The target is a PqqD family peptide modification chaperone from Allosaccharopolyspora coralli.

Target sequence: MKVNLCRHVTHSAFPDGSAVLLDGKAGRYWQLNETGNLMLKHLLSGQSATETARLMGSELPVSPAQLEHDLAILITQLESANLVRRKK

Starting nanobody, numbered sequentially along the chain: DVQLVESGGGLVQPGGSLRLSCAASGDTFSLYNMGWYRQAPGKQRELVATISAYGSTNYADSVKGRFTISRDNAKNTVYLQMNSLRPEDTAVYYCNAKNKFGLSPGGDYWGQGTLVTVSS

Computed backbone of the complex, before any changes:
Amino acid sequence: MKVNLCRHVTHSAFPDGSAVLLDGKAGRYWQLNETGNLMLKHLLSGQSATETARLMGSELPVSPAQLEHDLAILITQLESANLVRRKK
Amino acid sequence: DVQLVESGGGLVQPGGSLRLSCAASGDTFSLYNMGWYRQAPGKQRELVATISAYGSTNYADSVKGRFTISRDNAKNTVYLQMNSLRPEDTAVYYCNAKNKFGLSPGGDYWGQGTLVTVSS
Repeated sequence: MKVNLCRHVTHSAFPDGSAVLLDGKAGRYWQLNETGNLMLKHLLSGQSATETARLMGSELPVSPAQLEHDLAILITQLESANLVRRKK
Repeated sequence: DVQLVESGGGLVQPGGSLRLSCAASGDTFSLYNMGWYRQAPGKQRELVATISAYGSTNYADSVKGRFTISRDNAKNTVYLQMNSLRPEDTAVYYCNAKNKFGLSPGGDYWGQGTLVTVSS
């Protein structure tokens, strides 16, 4: 499960690990905290949700299965906001 | 939407203890980072403690070692155990829920508050 940013969306990260997604077409912005931004960065780099969960599971006190579930939820939320689209 | 209802506030003597509870409803509790904030009269609301959806905790320096935040995902409830209470802990305590990814706008909810008074 891989994703790209929609063409009109710009991703900007901050030093604290949080980020902003600017929807240039709609003229709106969306925020992500450090956890959400880290998840998105892995997915945008082409990593699968499964591999992302394994990598993050070594850094968080939570199972890879729970992280994979959370990644799917995040992707759905970002798609619903027209910020990302799934790759084949 | 998430509804949050705090309880457990009251009047207590210095050195005493109280346990606050916050019951959540209206959405899947495990999607939320939970927190306790407090506001004393004439002051800005300040962070007391947080517990992430993954169980990580953080505390304000002024309460470390005295307060403990915990959550029970089966009961959709977050708790604040307050020990060794001091007069400066007197405030309205608010429960807060934030989306675990920090995705906003949206996903930031507050309870009505519960009053804690620490006085002789």

All structures and changes in binding described here were predicted by computation, and none was measured.

## Round 1: N99L + F101Y

Variant N99L + F101Y had much lower predicted affinity than the starting design, which remained the working design. In the binder's CDR3, N99 had only grazed the target, but F101 had lain against target helix residues G36, M39, D70, I73, L74 and Q77, with a backbone hydrogen bond to N33. The variant could not be docked reliably, so neither change could be singled out.

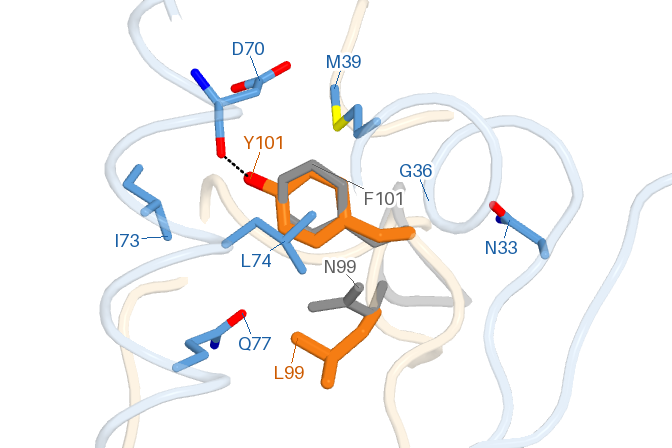
N99L + F101Y near target N33, M39 and D70, with old side chains gray, new ones orange and target residues blue. The close-ups each come from a single predicted structure, whose polar contacts are dashed; the text counts only contacts that most of the models share.

## Round 2: K100R + F101M

Upon K100R + F101M, the complex was predicted to form far less readily, and both changes were dropped. The binder's K100 had formed a salt bridge with target D70. Arginine kept the charge in a different shape, while methionine replaced the neighboring rigid ring with a flexible chain. Either could have disturbed the fit, but no dependable structure emerged.

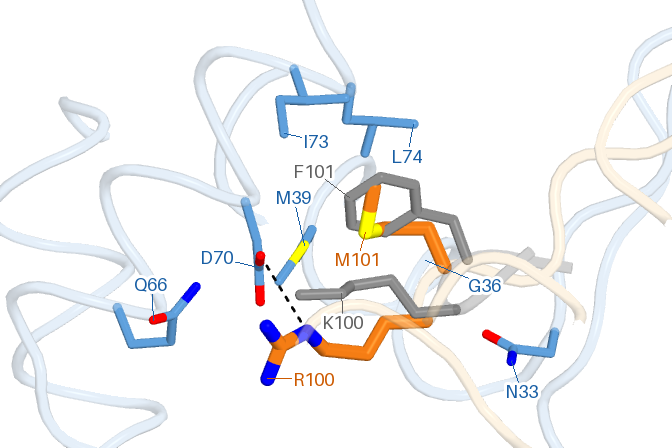
K100R + F101M beside target N33, M39, D70 and L74.

## Round 3: N99H + P105W

N99H + P105W came out as probably tighter and became the working design. In CDR3, H99 hardly reached the target, like the asparagine before it. P105 had touched only target W30, whereas tryptophan also covered L32, Q77 and L78 and hydrogen-bonded to the Q31 backbone. That broader, largely nonpolar contact may have helped, although the binder's L103 lost its packing against target W30 and L32.

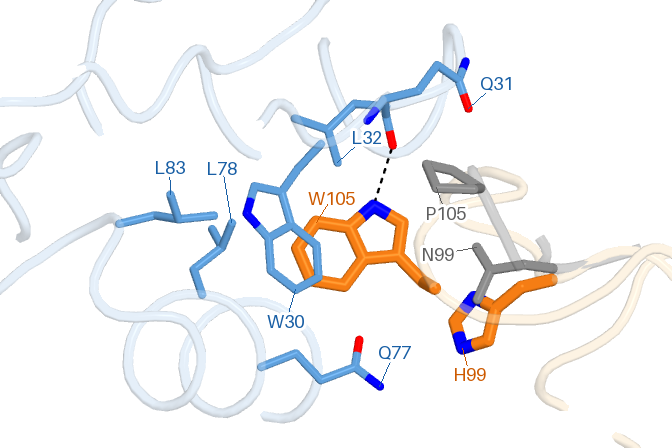
N99H + P105W near target W30, Q31, L32 and L78, with the old binder laid onto the new pose.

## Round 4: K100I + S104G

Predicted affinity following K100I + S104G turned out much lower, so the pair was discarded. Isoleucine could not keep the salt bridge to target D70. Glycine removed the hydroxyl of the binder's S104, a residue that had rested on target W30 and hydrogen-bonded to the Q31 backbone. Without a credible model of the complex, the two effects could not be separated.

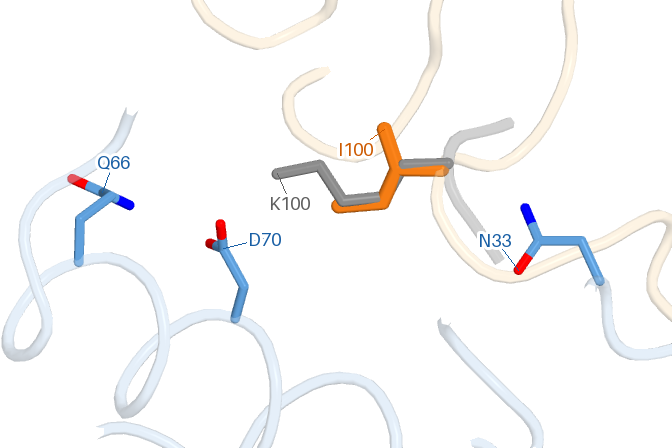
K100I beside target N33, Q66 and D70.

## Round 5: Y54N + S104D

The short version for Y54N + S104D was likely much worse binding, and the working design stood. Y54, in the binder's CDR2, had packed against target L60, V62 and L67 and hydrogen-bonded to D70. Asparagine was probably too short to do both jobs, and aspartate brought a charge next to the target strand. The binder's placement was left uncertain.

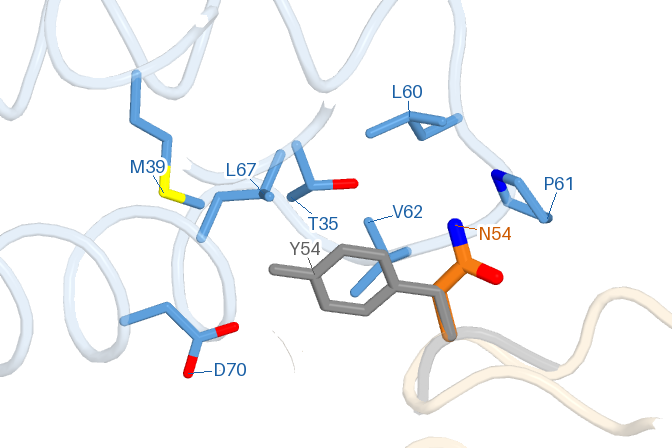
Y54N near target L60, V62, L67 and D70, with the variant laid onto the earlier design's pose.

## Round 6: F101Y + S104T

Variant F101Y + S104T had far lower predicted affinity and was set aside. The changes added only a hydroxyl to the ring facing the target helices and a methyl to the serine beside target Q31, yet no convincing binding mode remained. Threonine's branch might have crowded the strand, though the tyrosine could also have contributed.

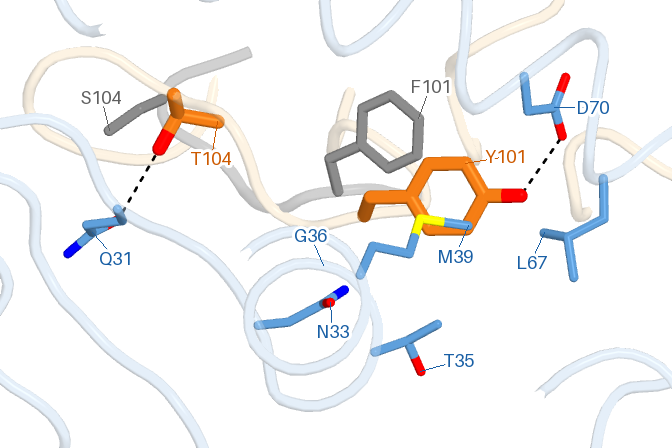
F101Y + S104T near target Q31, N33, M39 and D70.

## Round 7: F101K + G102L

Upon F101K + G102L, the modelled complex formed much less readily, and neither change was kept. Lysine put a charge where the binder's F101 had met nonpolar target residues such as M39 and L74. Leucine added bulk at G102, a CDR3 glycine that had just brushed target Q31 and N33. Both were plausible liabilities, but no trustworthy structure was available to check.

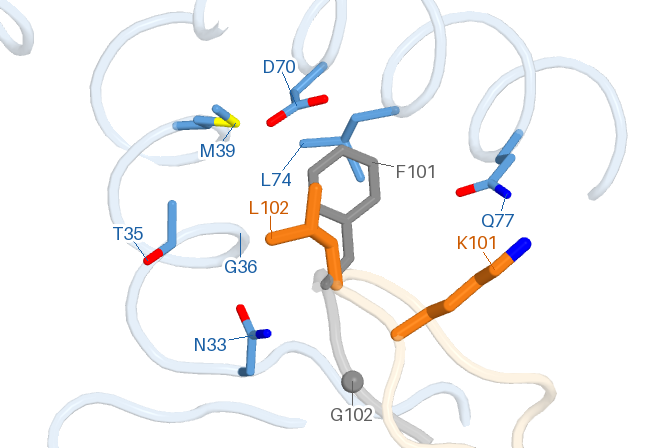
F101K + G102L beside target N33, M39, D70 and L74.

## Round 8: L103V + S104A

L103V + S104A was probably much looser than the working design and was rejected. The binder's V103 still bonded to target Q31 through its backbone. A104 kept the contact with target W30 but lost serine's hydrogen bond to Q31, and the binder's W105 lost its own Q31 bond and its contact with L32. The hold on the target strand seemed to have weakened across several residues.

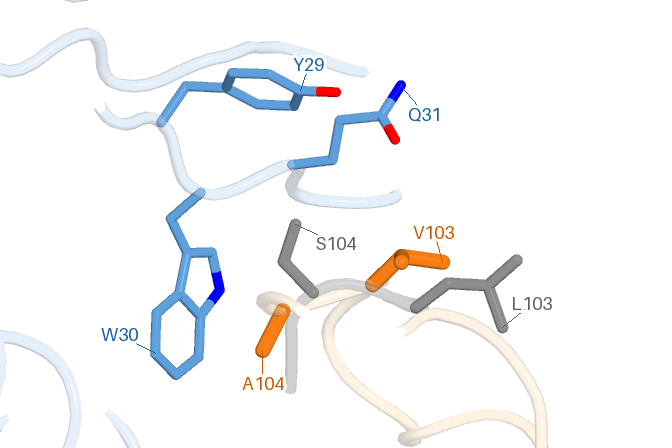
L103V + S104A beside target Y29, W30 and Q31.

## Round 9: F101Y + W105Q

Predicted affinity following F101Y + W105Q turned out higher, making this the working design. Y101 kept the backbone bond to target N33, gave up I73 and L74, and gained T35 and a hydrogen bond to D70, whose carboxylate suits a hydroxyl partner. Q105 retained only the W30 contact. The binder shifted, bringing T28 and S30 of its CDR1 against target Q77 and I73, respectively, while its Y54 left L60, V62 and L67.

F101Y had fared badly in rounds 1 and 6, so its value apparently depended on the surrounding residues. The smaller side chain at 105 may have allowed the shift.

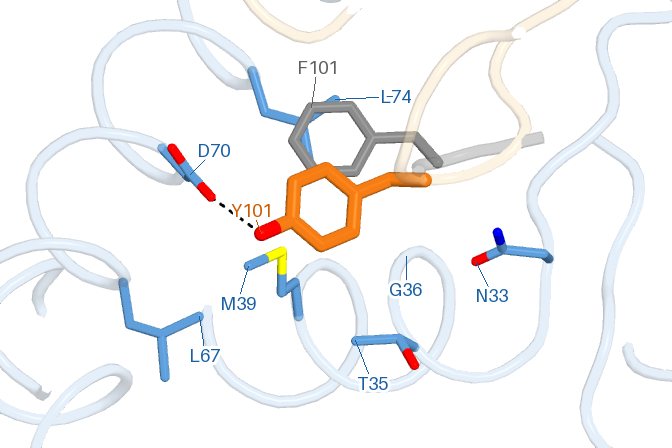
F101Y beside target N33, T35, M39 and D70.

## Round 10: S30G + G102D

For S30G + G102D, the verdict was likely much worse binding, and both were dropped. The binder's S30 had leaned on target I73, with a backbone hydrogen bond to Q77. Glycine removed that side chain, while aspartate at 102 added charge and may have restricted the bend of CDR3. The prediction did not settle on a binding position.

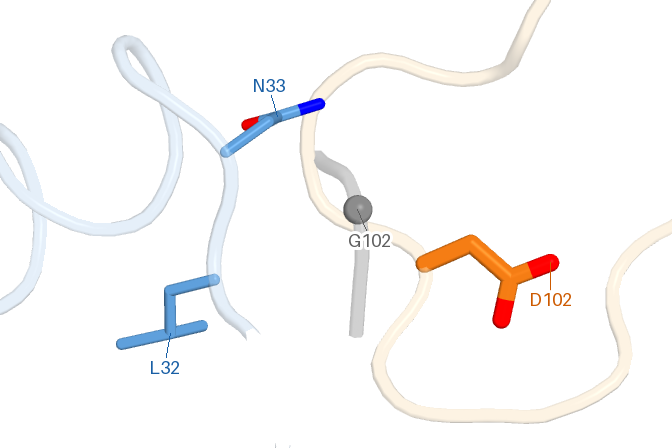
G102D beside target L32 and N33.

## Round 11: Y54K + G102S

Variant Y54K + G102S had much lower predicted affinity and was not kept. The binder's Y54 had been packing against and hydrogen-bonding to target Q66 and D70. Lysine could in principle have paired with D70, but no reliable complex appeared. Losing the ring, giving position 102 even a small side chain, or both could have been responsible.

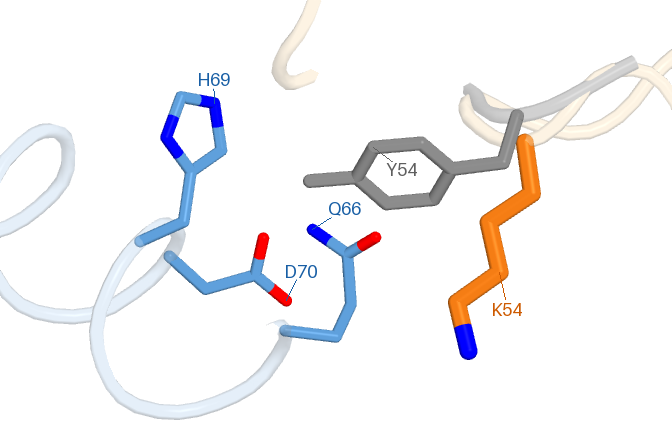
Y54K near target Q66, H69 and D70, with the variant laid onto the earlier design's pose.

## Round 12: Y54L + L103I

Upon Y54L + L103I, the complex was expected to form far less readily, leaving the working design unchanged. The binder's L54, unable to reproduce tyrosine's hydrogen bonds, made no lasting target contact. L103 had by now settled against target W30, L32 and L78; isoleucine instead touched L32 and L74 and paired with the Q31 backbone. The binder's T28 and S30 also lost their contacts, which a new bond from its D27 to target Q77 apparently did not offset.

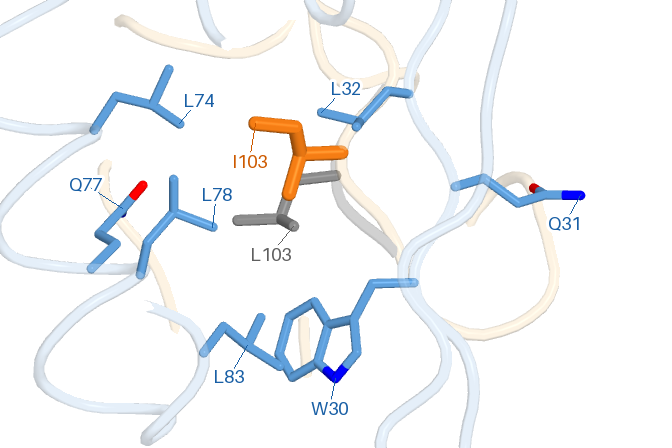
L103I among target W30, Q31, L32, L74 and L78.

## Round 13: F29L + K100I

F29L + K100I was probably much tighter and became the working design. Position 29, in the binder's CDR1, had no persistent target contact before or after. I100 kept the backbone bond to target N33 but gave up the D70 salt bridge. Elsewhere, the binder's D27 replaced T28 as a partner of target Q77, and its Y54 regained V62 while losing the bond to Q66.

These contacts did not readily explain so large a gain. They did suggest that the salt bridge was dispensable here, perhaps because the binder's Y54 and Y101 both bonded to D70. In round 4, K100I had come with S104G and without Y101.

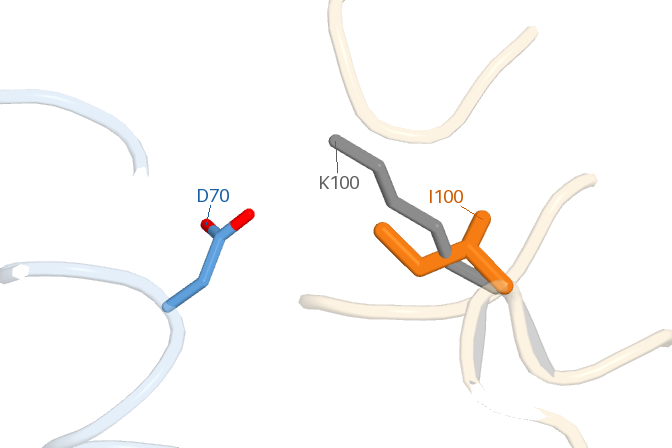
K100I beside target D70.

## Round 14: L31P + G102E

Predicted affinity following L31P + G102E turned out far lower, and the pair was discarded. L31, in the binder's CDR1, had covered target D70, I73 and L74. Proline shortened that nonpolar reach and constrained the backbone. As with every earlier replacement of G102, no well-defined complex resulted, hinting that CDR3 needed glycine's small size or flexibility there.

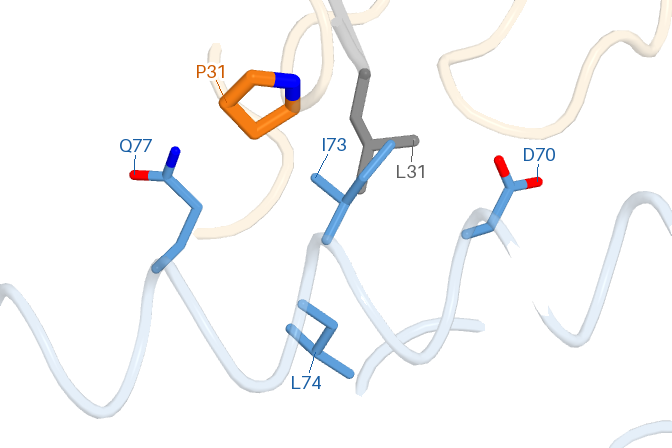
L31P beside target D70, I73, L74 and Q77.

## Round 15: L103P + G106S

In short, L103P + G106S meant likely much worse binding and was rejected. Proline at binder position 103 kept target W30 but lost L32 and L78. G106, further along CDR3, had made a backbone hydrogen bond to target Q31, whereas serine made no stable contact. The binder moved, gaining packing at Y54 but losing its D27 and S30 contacts with the target helix.

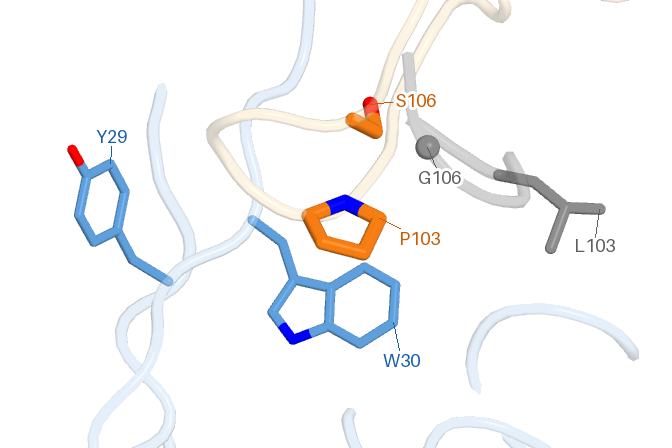
L103P + G106S near target Y29 and W30, with the old binder laid onto the new pose.

## Round 16: Y101H + S104L

Variant Y101H + S104L had much lower predicted affinity and was dropped. Histidine was probably too short to reproduce the bond from the binder's Y101 to target D70. Leucine lacked the hydroxyl with which S104 had supplemented its backbone pairing with target Q31. No reliable arrangement was found to show which mattered more.

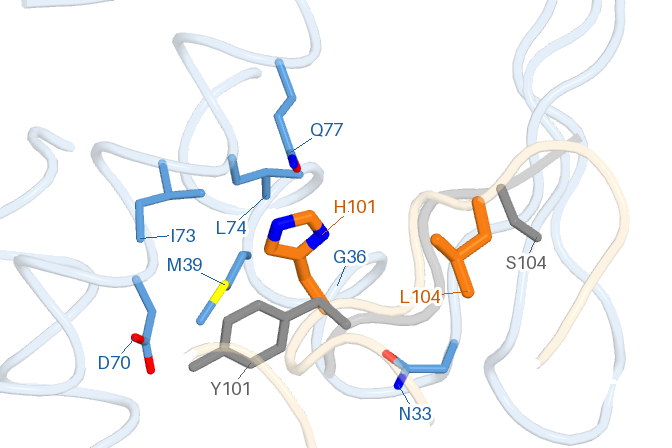
Y101H + S104L near target N33, M39, D70 and L74.

## Round 17: D27I + L103R

Upon D27I + L103R, the complex was predicted to form much less readily, and neither change was kept. The binder's I27 lost aspartate's hydrogen bond to target Q77. R103 left the nonpolar patch of target W30, L32 and L78, a poor setting for a charge, and bonded to Q31 instead. The binder's S104 lost its Q31 bonds and Q105 moved to target Y29, suggesting that the loop had slipped along the strand.

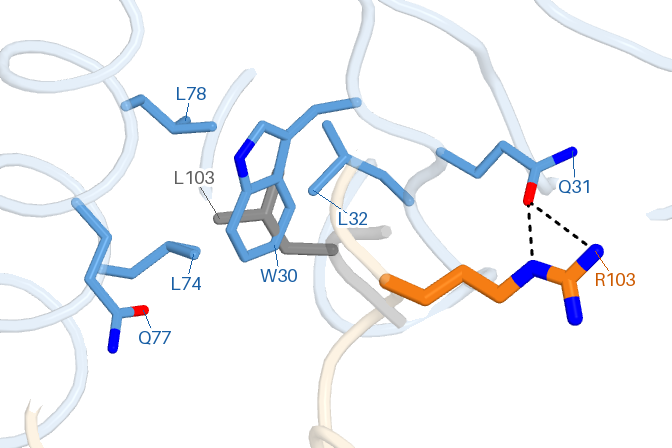
L103R near target W30, Q31, L32 and L78.

## What the predictions favor

The best design came from round 13. It carried F29L + N99H + K100I + F101Y + P105Q, had a confidently modelled interface, and was predicted to bind far better than the start.

Final sequence: DVQLVESGGGLVQPGGSLRLSCAASGDTLSLYNMGWYRQAPGKQRELVATISAYGSTNYADSVKGRFTISRDNAKNTVYLQMNSLRPEDTAVYYCNAKHIYGLSQGGDYWGQGTLVTVSS

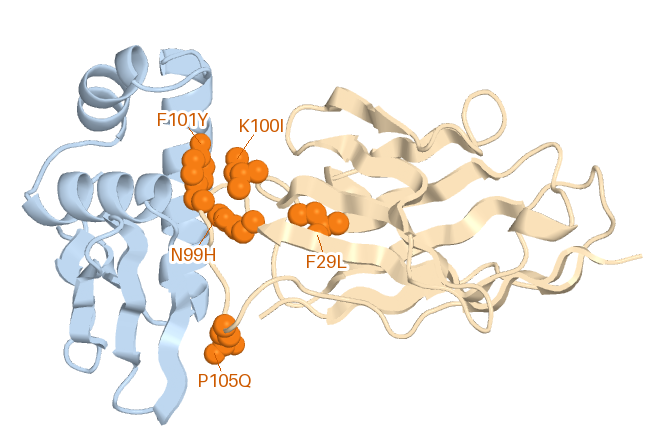
The whole final complex, with the target pale blue, the binder pale orange and side chains that differ from the start as orange spheres.

Along the target strand and adjoining loop, the predictions favor a CDR3 whose backbone bonds to Q31 and N33. Leucine at binder position 103 suits the nonpolar patch of target W30, L32 and L78, and serine at 104 offers a small hydrogen-bonding side chain to Q31. Glycine appears preferred at 102 and perhaps 106.

On the target helices, they favor tyrosines at binder positions 54 and 101, which combine ring packing with hydrogen bonds to D70. Leucine at binder position 31 covers target I73 and L74, and polar residues at 27 and 99 bond to target Q77. A positive charge at 100 and a large ring at 105 appear unnecessary in this setting.

The predictions argue against nonaromatic residues at binder positions 54 and 101, charge or proline at 103, and replacing G102 or S104. Because every change was tested in a pair, these preferences are inferences, and a change that fares badly with one partner may fare well with another.